# Nanobody substitutions against an Acidocella CHAP domain

The target is a CHAP domain-containing protein from Acidocella, possibly just one domain of it.

Target sequence: MAHFDKDKFAEYITAHVSKQRFGEGRCAHYVRMALAAAGMRPVTWPEPARLWGGTLLALGFIPVPAPNYVPQKGDIVVIQPVKAGEAGHIEGYNGKNWVSDFVQDDFWPSHMYAKAKPGFVVYRRAD

Starting nanobody: QVQLVESGGGLVQPGRSLRLSCAASGYDFEYNAFAWYRQAPGKQRELVASIYQGDITLYADSVKGRFTISRDNGKNTVYLQMNSLKPEDTAVYYCNVVGTDYWGQGTQVTVSS

Backbone model:
């Protein structure tokens, strides 16, 4: 019935991070692979993370309101880039950490993001 | 750098309508989400409505069926159509880029007979 296996998503994304410290700059690739492992296979997808909102909507994710937000396993965040034209960032919550192409210590993937705090949208699928 | 300017507030009688506008400047208007918040004196700021890519909208229960949020990507503008206004809707209304501290200056809406 439900097609998004949140436990499998969390296990896969955590286990399959890049071997390079702080990843390899391919956050959307890693989130896409974890989505696929969890039963969420997009037909098409954009390369830059900043454009992934539409892809997540097409997979049946819906935005989560910002006030009083509490992360849940399987949540995905799309963060707009610090500078115009850059890729932006996408990350998934495994129940403990935000994970992209590496396991992040914080919500923000880098000091530059934490300083700039660009716009972002949290997406969740009800299953 | 994102700037937000609200307009369209005013004094109106109960049952009337107002349309608020939020002119946004900056990059990537289409891929950001926007929200209207309001704050009445002595109360906490509360979410009124939000709009996401694909025109997905969310509303506070207190305004459902009366308020409509919309956006025009060609004009970089977000709107709040407020119908059937009640005295309880009296507040300063703020536009916000979701996920940020980017706020407008606010526009006062007063609903009184």
């Amino acid at each position: 019935m439900a097609h998004f296996d949140k436990d499998k998503f969390a296990e896969y994304i955590t286990a399959h991070v890049s071997k390079q410290r702080f990843g390899e700059g391919r956050c959307a690739h890693y989130v896409r692979m974890a989505l696929a492992a969890a039963g969420m296979r997009p037909v098409t997808w954009p390369e830059p993370a900043r454009l992934w909102g539409g892809t997540l909507l097409a997979l049946g994710f819906i935005p989560v309101p910002a006030p009083n937000y509490v992360p849940q396993k399987g949540d995905i965040v799309v963060i707009q880039p610090v500078k115009a034209g850059e890729a932006g960032h996408i990350e998934g919550y495994n129940g403990k950490n935000w994970v992209s192409d590496f396991v992040q210590d914080d919500f923000w993937p880098s000091h530059m993001y934490a300083k700039a705090k660009p716009g972002f949208v949290v997406y969740r699928r009800a299953d | 750098q994102v700037q937000l300017v609200e307009s369209g507030g005013g004094l109106v009688q109960p049952g009337r309508s107002l349309r608020l506008s939020c002119a946004a400047s900056g990059y990537d208007f289409e891929y950001n989400a926007f929200a209207w918040y309001r704050q009445a004196p002595g109360k906490q700021r509360e979410l009124v409505a939000s709009i996401y890519q694909g025109d997905i909208t969310l509303y506070a229960d207190s305004v459902k069926g009366r308020f409509t949020i919309s956006r025009d990507n060609g004009k970089n503008t977000v709107y709040l159509q407020m119908n059937s206004l009640k005295p309880e809707d009296t507040a300063v209304y703020y536009c916000n880029v979701v996920g940020t501290d980017y706020w407008g200056q606010g526009t006062q809406v007063t609903v009184s007979s």

The site spans helical residues including Arg50, Leu51 and Leu57, the loop from Ile62 to Pro67, another around Gln80, and the stretch from Ala116 to Tyr123. Numbering is sequential along each chain, with no antibody scheme. All structures and binding outcomes are computed, not measured in the lab.

Each round modifies the best design so far and is compared with it. Substitutions are always in the nanobody, and their contact partners are target residues.

## Tyr52 to Arg

Tyr52, in CDR2, packs against target Pro63 and Val121. Which way does Arg shift affinity?

Prediction: Sharply downward, so Tyr stays. No reliable binding pose emerges. A flexible, charged chain probably suits this nonpolar patch less than a ring does.

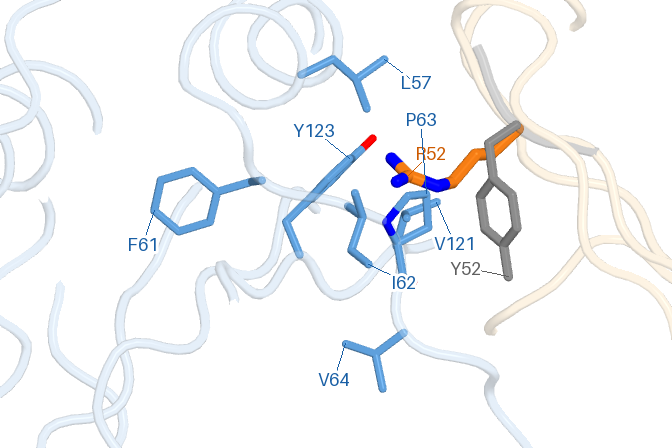
Tyr52 (gray) to Arg (orange), overlaid on the earlier pose, with target residues including Pro63 and Val121 in blue. These views use one predicted model apiece and draw its polar contacts as dashes; some don't hold up in repeat predictions, and the text doesn't count them.

## Tyr27 to Glu

Tyr27, in CDR1, hydrogen-bonds to the backbone of target Pro81 and Val82 and rests on Ala84. Does Glu improve or worsen binding?

Prediction: It worsens it and is dropped. Glu only grazes Ala84, and the lost hydrogen bonds and packing may explain the decline.

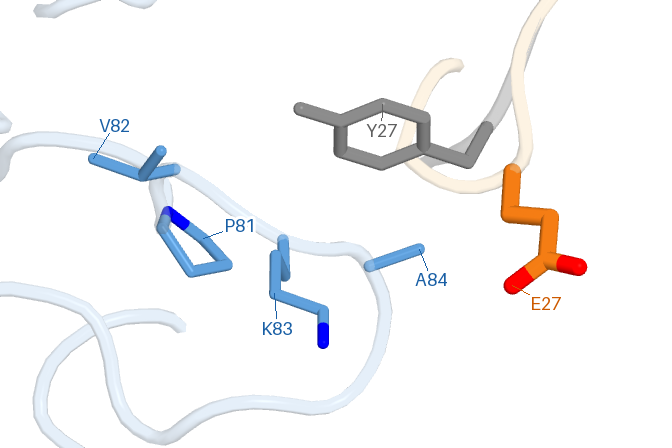
Tyr27 to Glu beside target Pro81, Val82 and Ala84.

## Gly99 to Glu

Gly99, in CDR3, lightly touches target Pro118 and Phe120. Will the Glu variant bind worse?

Prediction: Yes, far worse, and Gly remains. The model cannot place the nanobody with confidence. There may be little room here for a side chain.

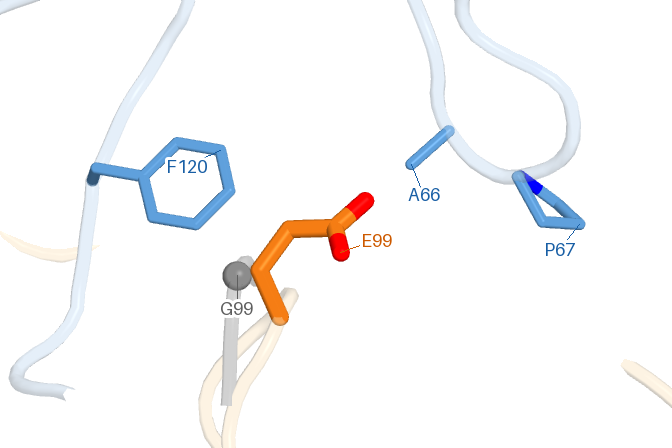
Gly99 to Glu near target Ala66, Pro67 and Phe120.

## Tyr31 to Ile

Tyr31, in CDR1, lies against target Leu51. In which direction does Ile move affinity?

Prediction: Downward, so Tyr is retained. The pose becomes uncertain. Ile is hydrophobic but may lack the reach to cover Leu51.

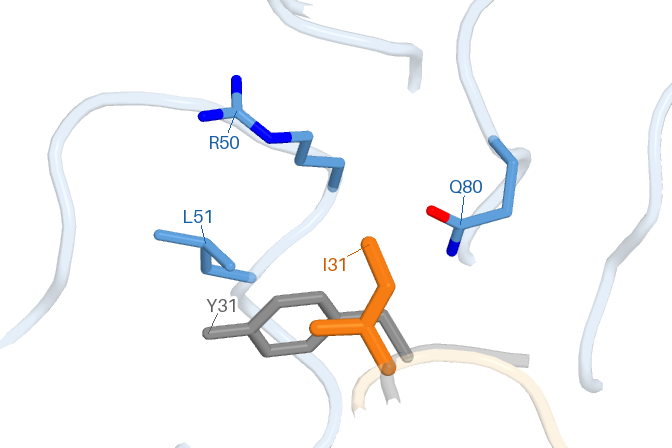
Tyr31 to Ile with target Arg50, Leu51 and Gln80.

## Ala33 to Leu, Gln53 to Leu, Leu58 to Thr and Val98 to Thr

Ala33, in CDR1, brushes target Val121. In CDR2, Gln53 skims Gly53, Gly54 and Leu57, while Leu58 packs against Pro65. Val98, in CDR3, forms a backbone-to-backbone hydrogen bond with Phe120. Do the four substitutions help or hurt binding?

Prediction: They hurt it greatly, and none is kept. No dependable pose results, and this round alone cannot assign the blame.

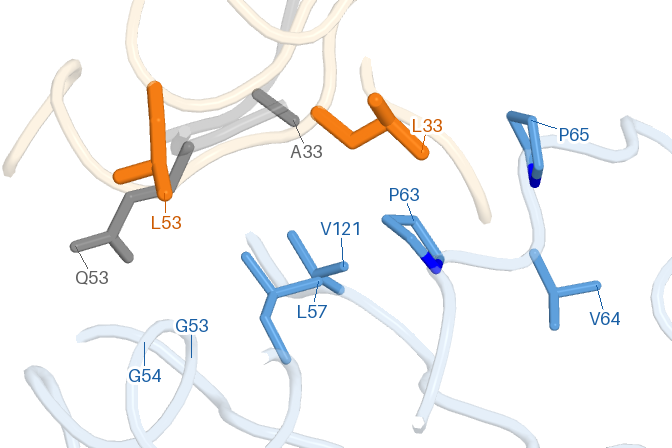
Gln53 to Leu and Ala33 to Leu near target Gly53, Gly54, Leu57 and Val121.

## Tyr52 to Val

Tyr52 still covers target Pro63 and Val121. Is binding weaker with Val?

Prediction: Yes, much weaker, so Val is discarded. The model finds no convincing pose. Being nonpolar seems insufficient without the ring's breadth.

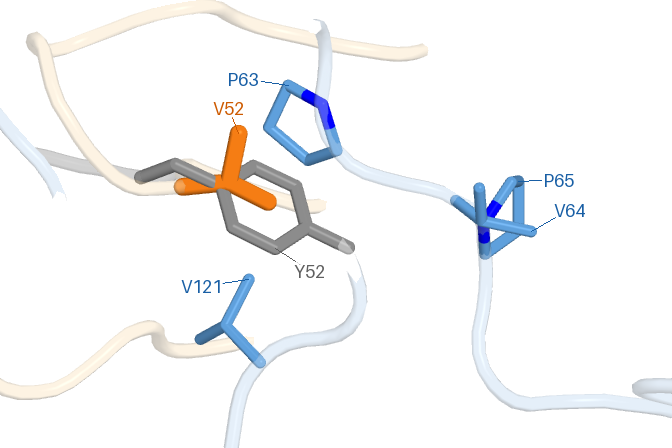
Tyr52 to Val, overlaid on the earlier pose, near target Pro63 and Val121.

## Gly99 to Ile

Gly99 sits at the edge of target Pro118 and Phe120. Does affinity rise or fall with Ile?

Prediction: It falls steeply, and Gly stays. The placement is again unreliable. Since charged and nonpolar replacements both fare badly, bulk is the likelier problem.

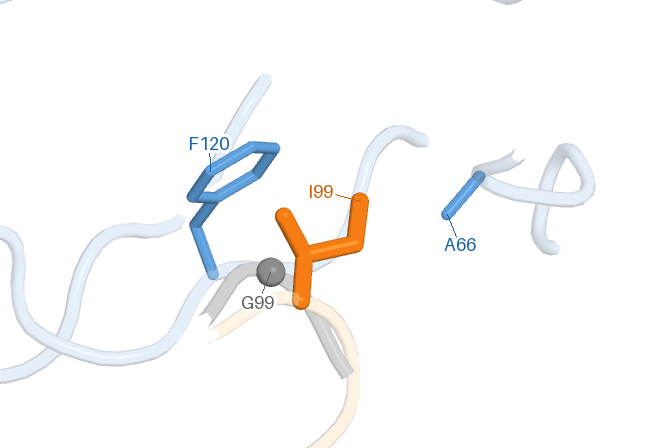
Gly99 to Ile beside target Ala66 and Phe120.

## Ala33 to Leu

Ala33 makes only slight contact with target Val121. Does Leu alone improve or worsen binding?

Prediction: It worsens it greatly and is set aside. No trustworthy pose forms, perhaps because Leu crowds the interface. This substitution could account for the earlier four-part result, leaving the other three unjudged.

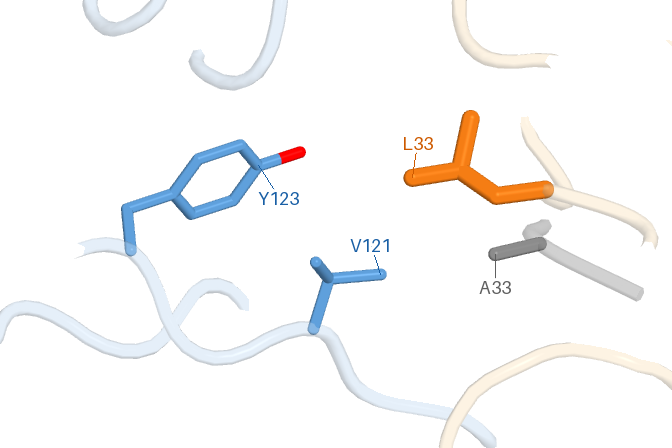
Ala33 to Leu near target Val121 and Tyr123.

## Gln53 to Glu

The nanobody's Gln53 grazes the target helix at Gly53, Gly54 and Leu57. Will the Glu variant bind worse?

Prediction: No, better, and it becomes the best design so far. Glu packs on Gly53 and hydrogen-bonds to the backbone of Gly54. Glycines leave the backbone accessible, and a carboxylate is probably a better acceptor there than an amide.

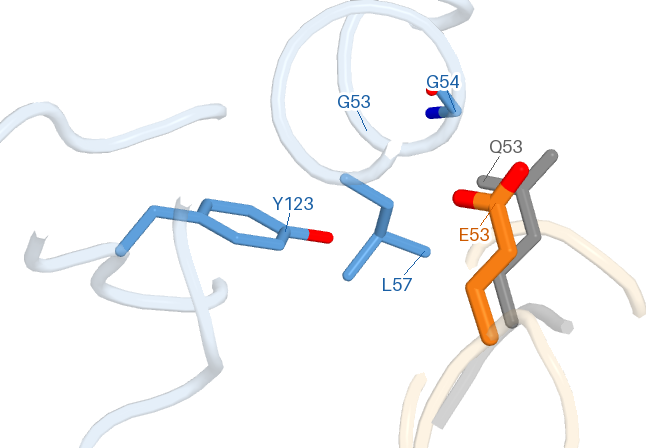
Gln53 to Glu with target Gly53, Gly54 and Leu57.

## Asn32 to Tyr

In the Glu53 design, CDR1's Asn32 lightly touches target Gln80 and Gly119. Which way does Tyr shift affinity?

Prediction: Downward, so Asn stays for the next round. Tyr packs against both residues, and this added contact does not explain the decline.

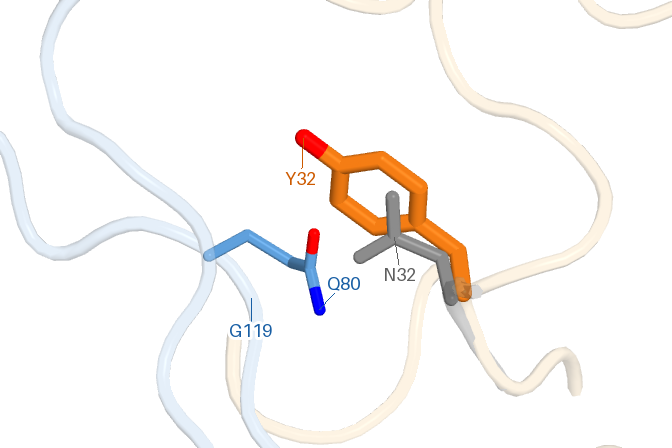
Asn32 to Tyr beside target Gln80 and Gly119.

## Tyr52 to Gly

Tyr52 rests on target Pro63 and Val121. Does Gly help or hurt binding?

Prediction: It hurts badly, and Tyr is kept. The pose is no longer credible. Together with Arg and Val, this suggests that the patch needs the ring's broad surface.

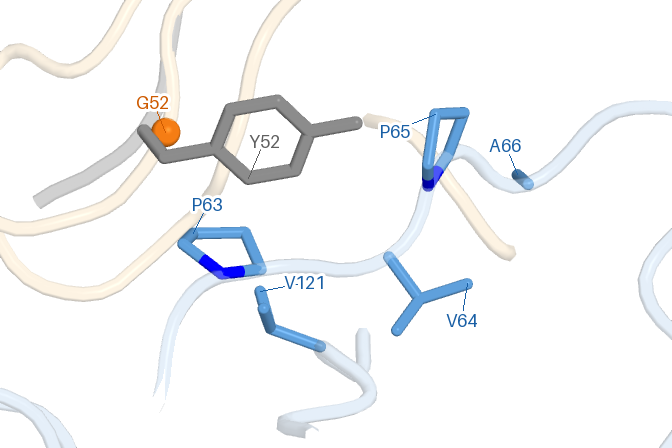
Tyr52 to Gly, overlaid on the earlier pose, near target Pro63 and Val121.

## Gly99 to Thr

Gly99 now brushes target Lys117, Pro118 and Phe120. Is binding weaker with Thr?

Prediction: Yes, so Gly remains. Thr packs on Ala66 and Phe120 and hydrogen-bonds to the Phe120 backbone. These contacts do not explain the loss, although even a small side chain might strain a tight fit.

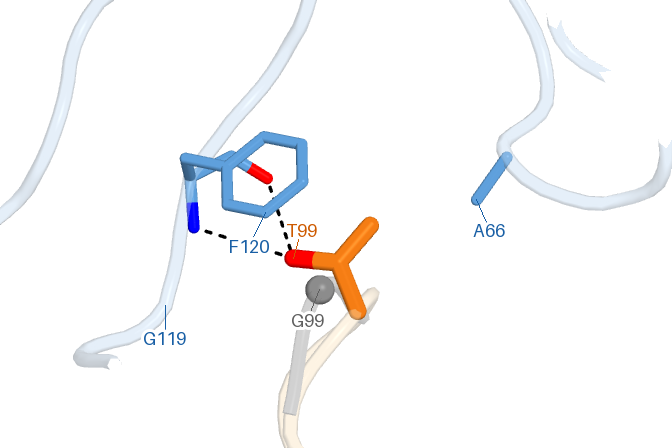
Gly99 to Thr with target Ala66, Gly119 and Phe120.

## Tyr31 to Ile, with Glu53 present

Tyr31 still packs against target Leu51. In this background, where does Ile send affinity?

Prediction: Far downward, and Tyr stays. Ile packs on Arg50 and Gln80 instead of Leu51, which supports the idea that covering Leu51 matters.

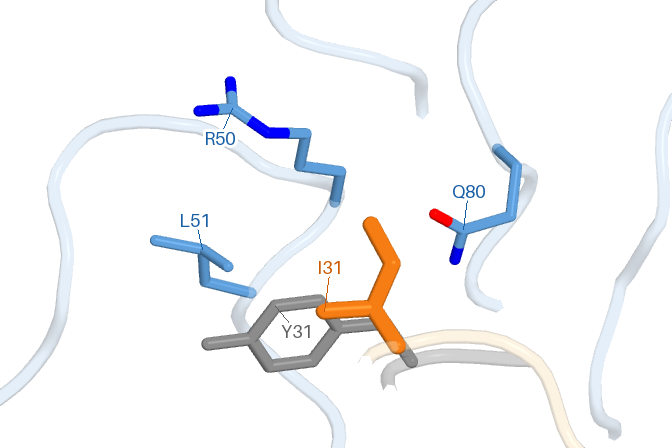
Tyr31 to Ile among target Arg50, Leu51 and Gln80.

## Ile56 to Trp

Ile56, in CDR2, packs against target Leu57 and Pro63. Does Trp improve or worsen binding?

Prediction: It worsens it and is dropped. Trp keeps Pro63 and reaches Ile62 but loses Leu57, while the nanobody's Tyr27 stops packing on Ala84. The double ring may be too large to fit without shifting the nanobody.

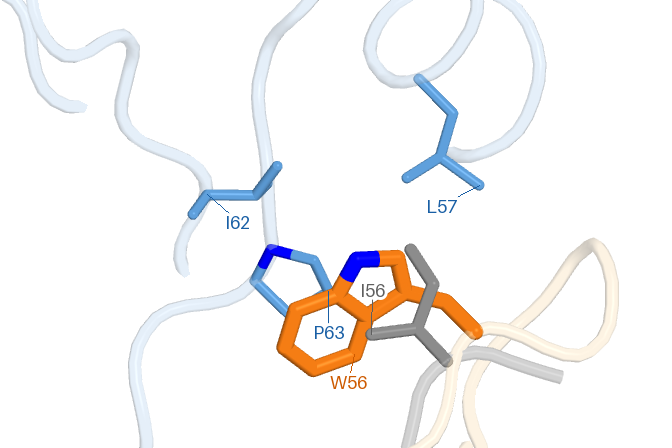
Ile56 to Trp beside target Leu57, Ile62 and Pro63.

## Ile56 to Tyr

Ile56 again starts against target Leu57 and Pro63. Will the Tyr variant bind worse?

Prediction: No, better, so Tyr56 joins Glu53 in the best design so far. It keeps both contacts and adds Ile62, and the nanobody's Tyr31 gains a backbone hydrogen bond to Gln80. A single ring seems to cover more of this nonpolar patch than Ile while fitting better than Trp.

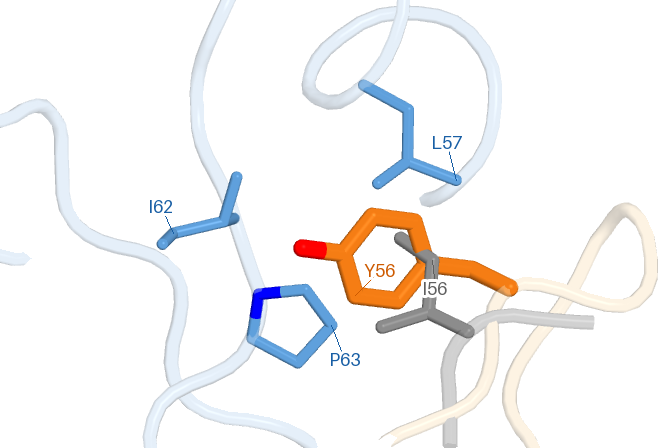
Ile56 to Tyr beside target Leu57, Ile62 and Pro63.

## Tyr27 to Leu, Asp28 to Glu, Asn32 to Tyr and Thr100 to Gly

In CDR1, Tyr27 now hydrogen-bonds to the backbone of target Gly119, Asp28 has no steady partner, and Asn32 grazes Gln80 and Gly119. Thr100, in CDR3, skims Lys117, Pro118 and Gly119. Which way does this set shift affinity?

Prediction: Upward, and all four are kept. Glu28 forms a salt bridge with Arg50, and Tyr32 packs on Gln80. Leu27 has no steady contact, while Gly100 retains the light contacts of Thr.

Elsewhere in the nanobody, Asp101 gains packing and a backbone-to-backbone hydrogen bond with Lys117, Tyr102 settles on Pro118, and Tyr37 loses its packing on Pro67. Glu's extra length may bring Arg50 within reach, and Gly may let CDR3 lie closer. No substitution can be credited individually, and Tyr32 alone lowered predicted affinity in an earlier background.

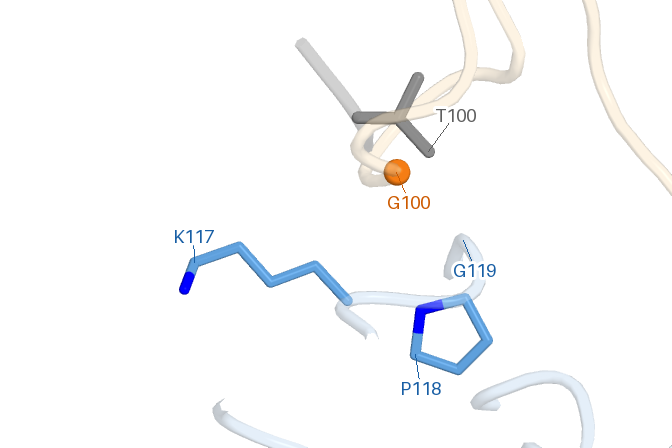
Thr100 to Gly near target Lys117, Pro118 and Gly119.

## What this target wants from a binder

The best design overall carries Leu27, Glu28, Tyr32, Glu53, Tyr56 and Gly100. It is predicted to bind far better than the starting nanobody, with a confidently modelled interface.

Final nanobody: QVQLVESGGGLVQPGRSLRLSCAASGLEFEYYAFAWYRQAPGKQRELVASIYEGDYTLYADSVKGRFTISRDNGKNTVYLQMNSLKPEDTAVYYCNVVGGDYWGQGTQVTVSS

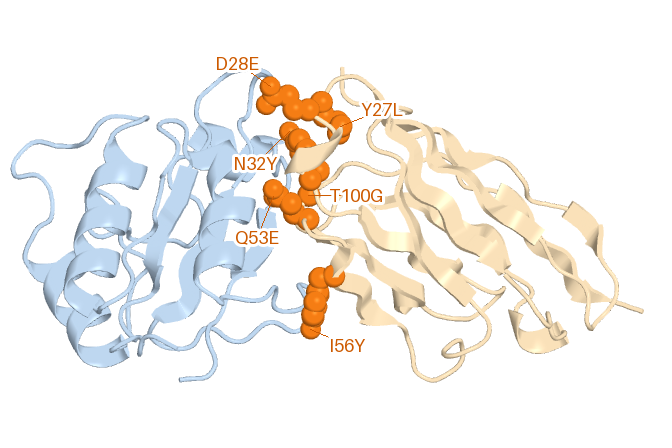
The final complex, with the target pale blue, the nanobody pale orange and the changed side chains as orange spheres.

The predictions favor tyrosines on the target's nonpolar patches: Tyr31 on Leu51, Tyr52 on Pro63 and Val121, and Tyr56, which in the final model packs only on Pro63. Leu58 adds contact with Pro65. They also favor Glu at nanobody position 53, bonded to the target's Gly54 backbone.

CDR3 holds on through backbone hydrogen bonds, from Val98 to target Phe120 and from Asp101 to Lys117, with Tyr102 packed on Pro118. The salt bridge from Glu28 to target Arg50 and the packing of Tyr32 on Gln80 are supported only as part of a combination.

The predictions argue against enlarging the nanobody's Ala33 or Gly99, giving up the rings at 31 and 52, or placing Glu at 27 or Trp at 56. Extra contact alone does not guarantee better predicted binding.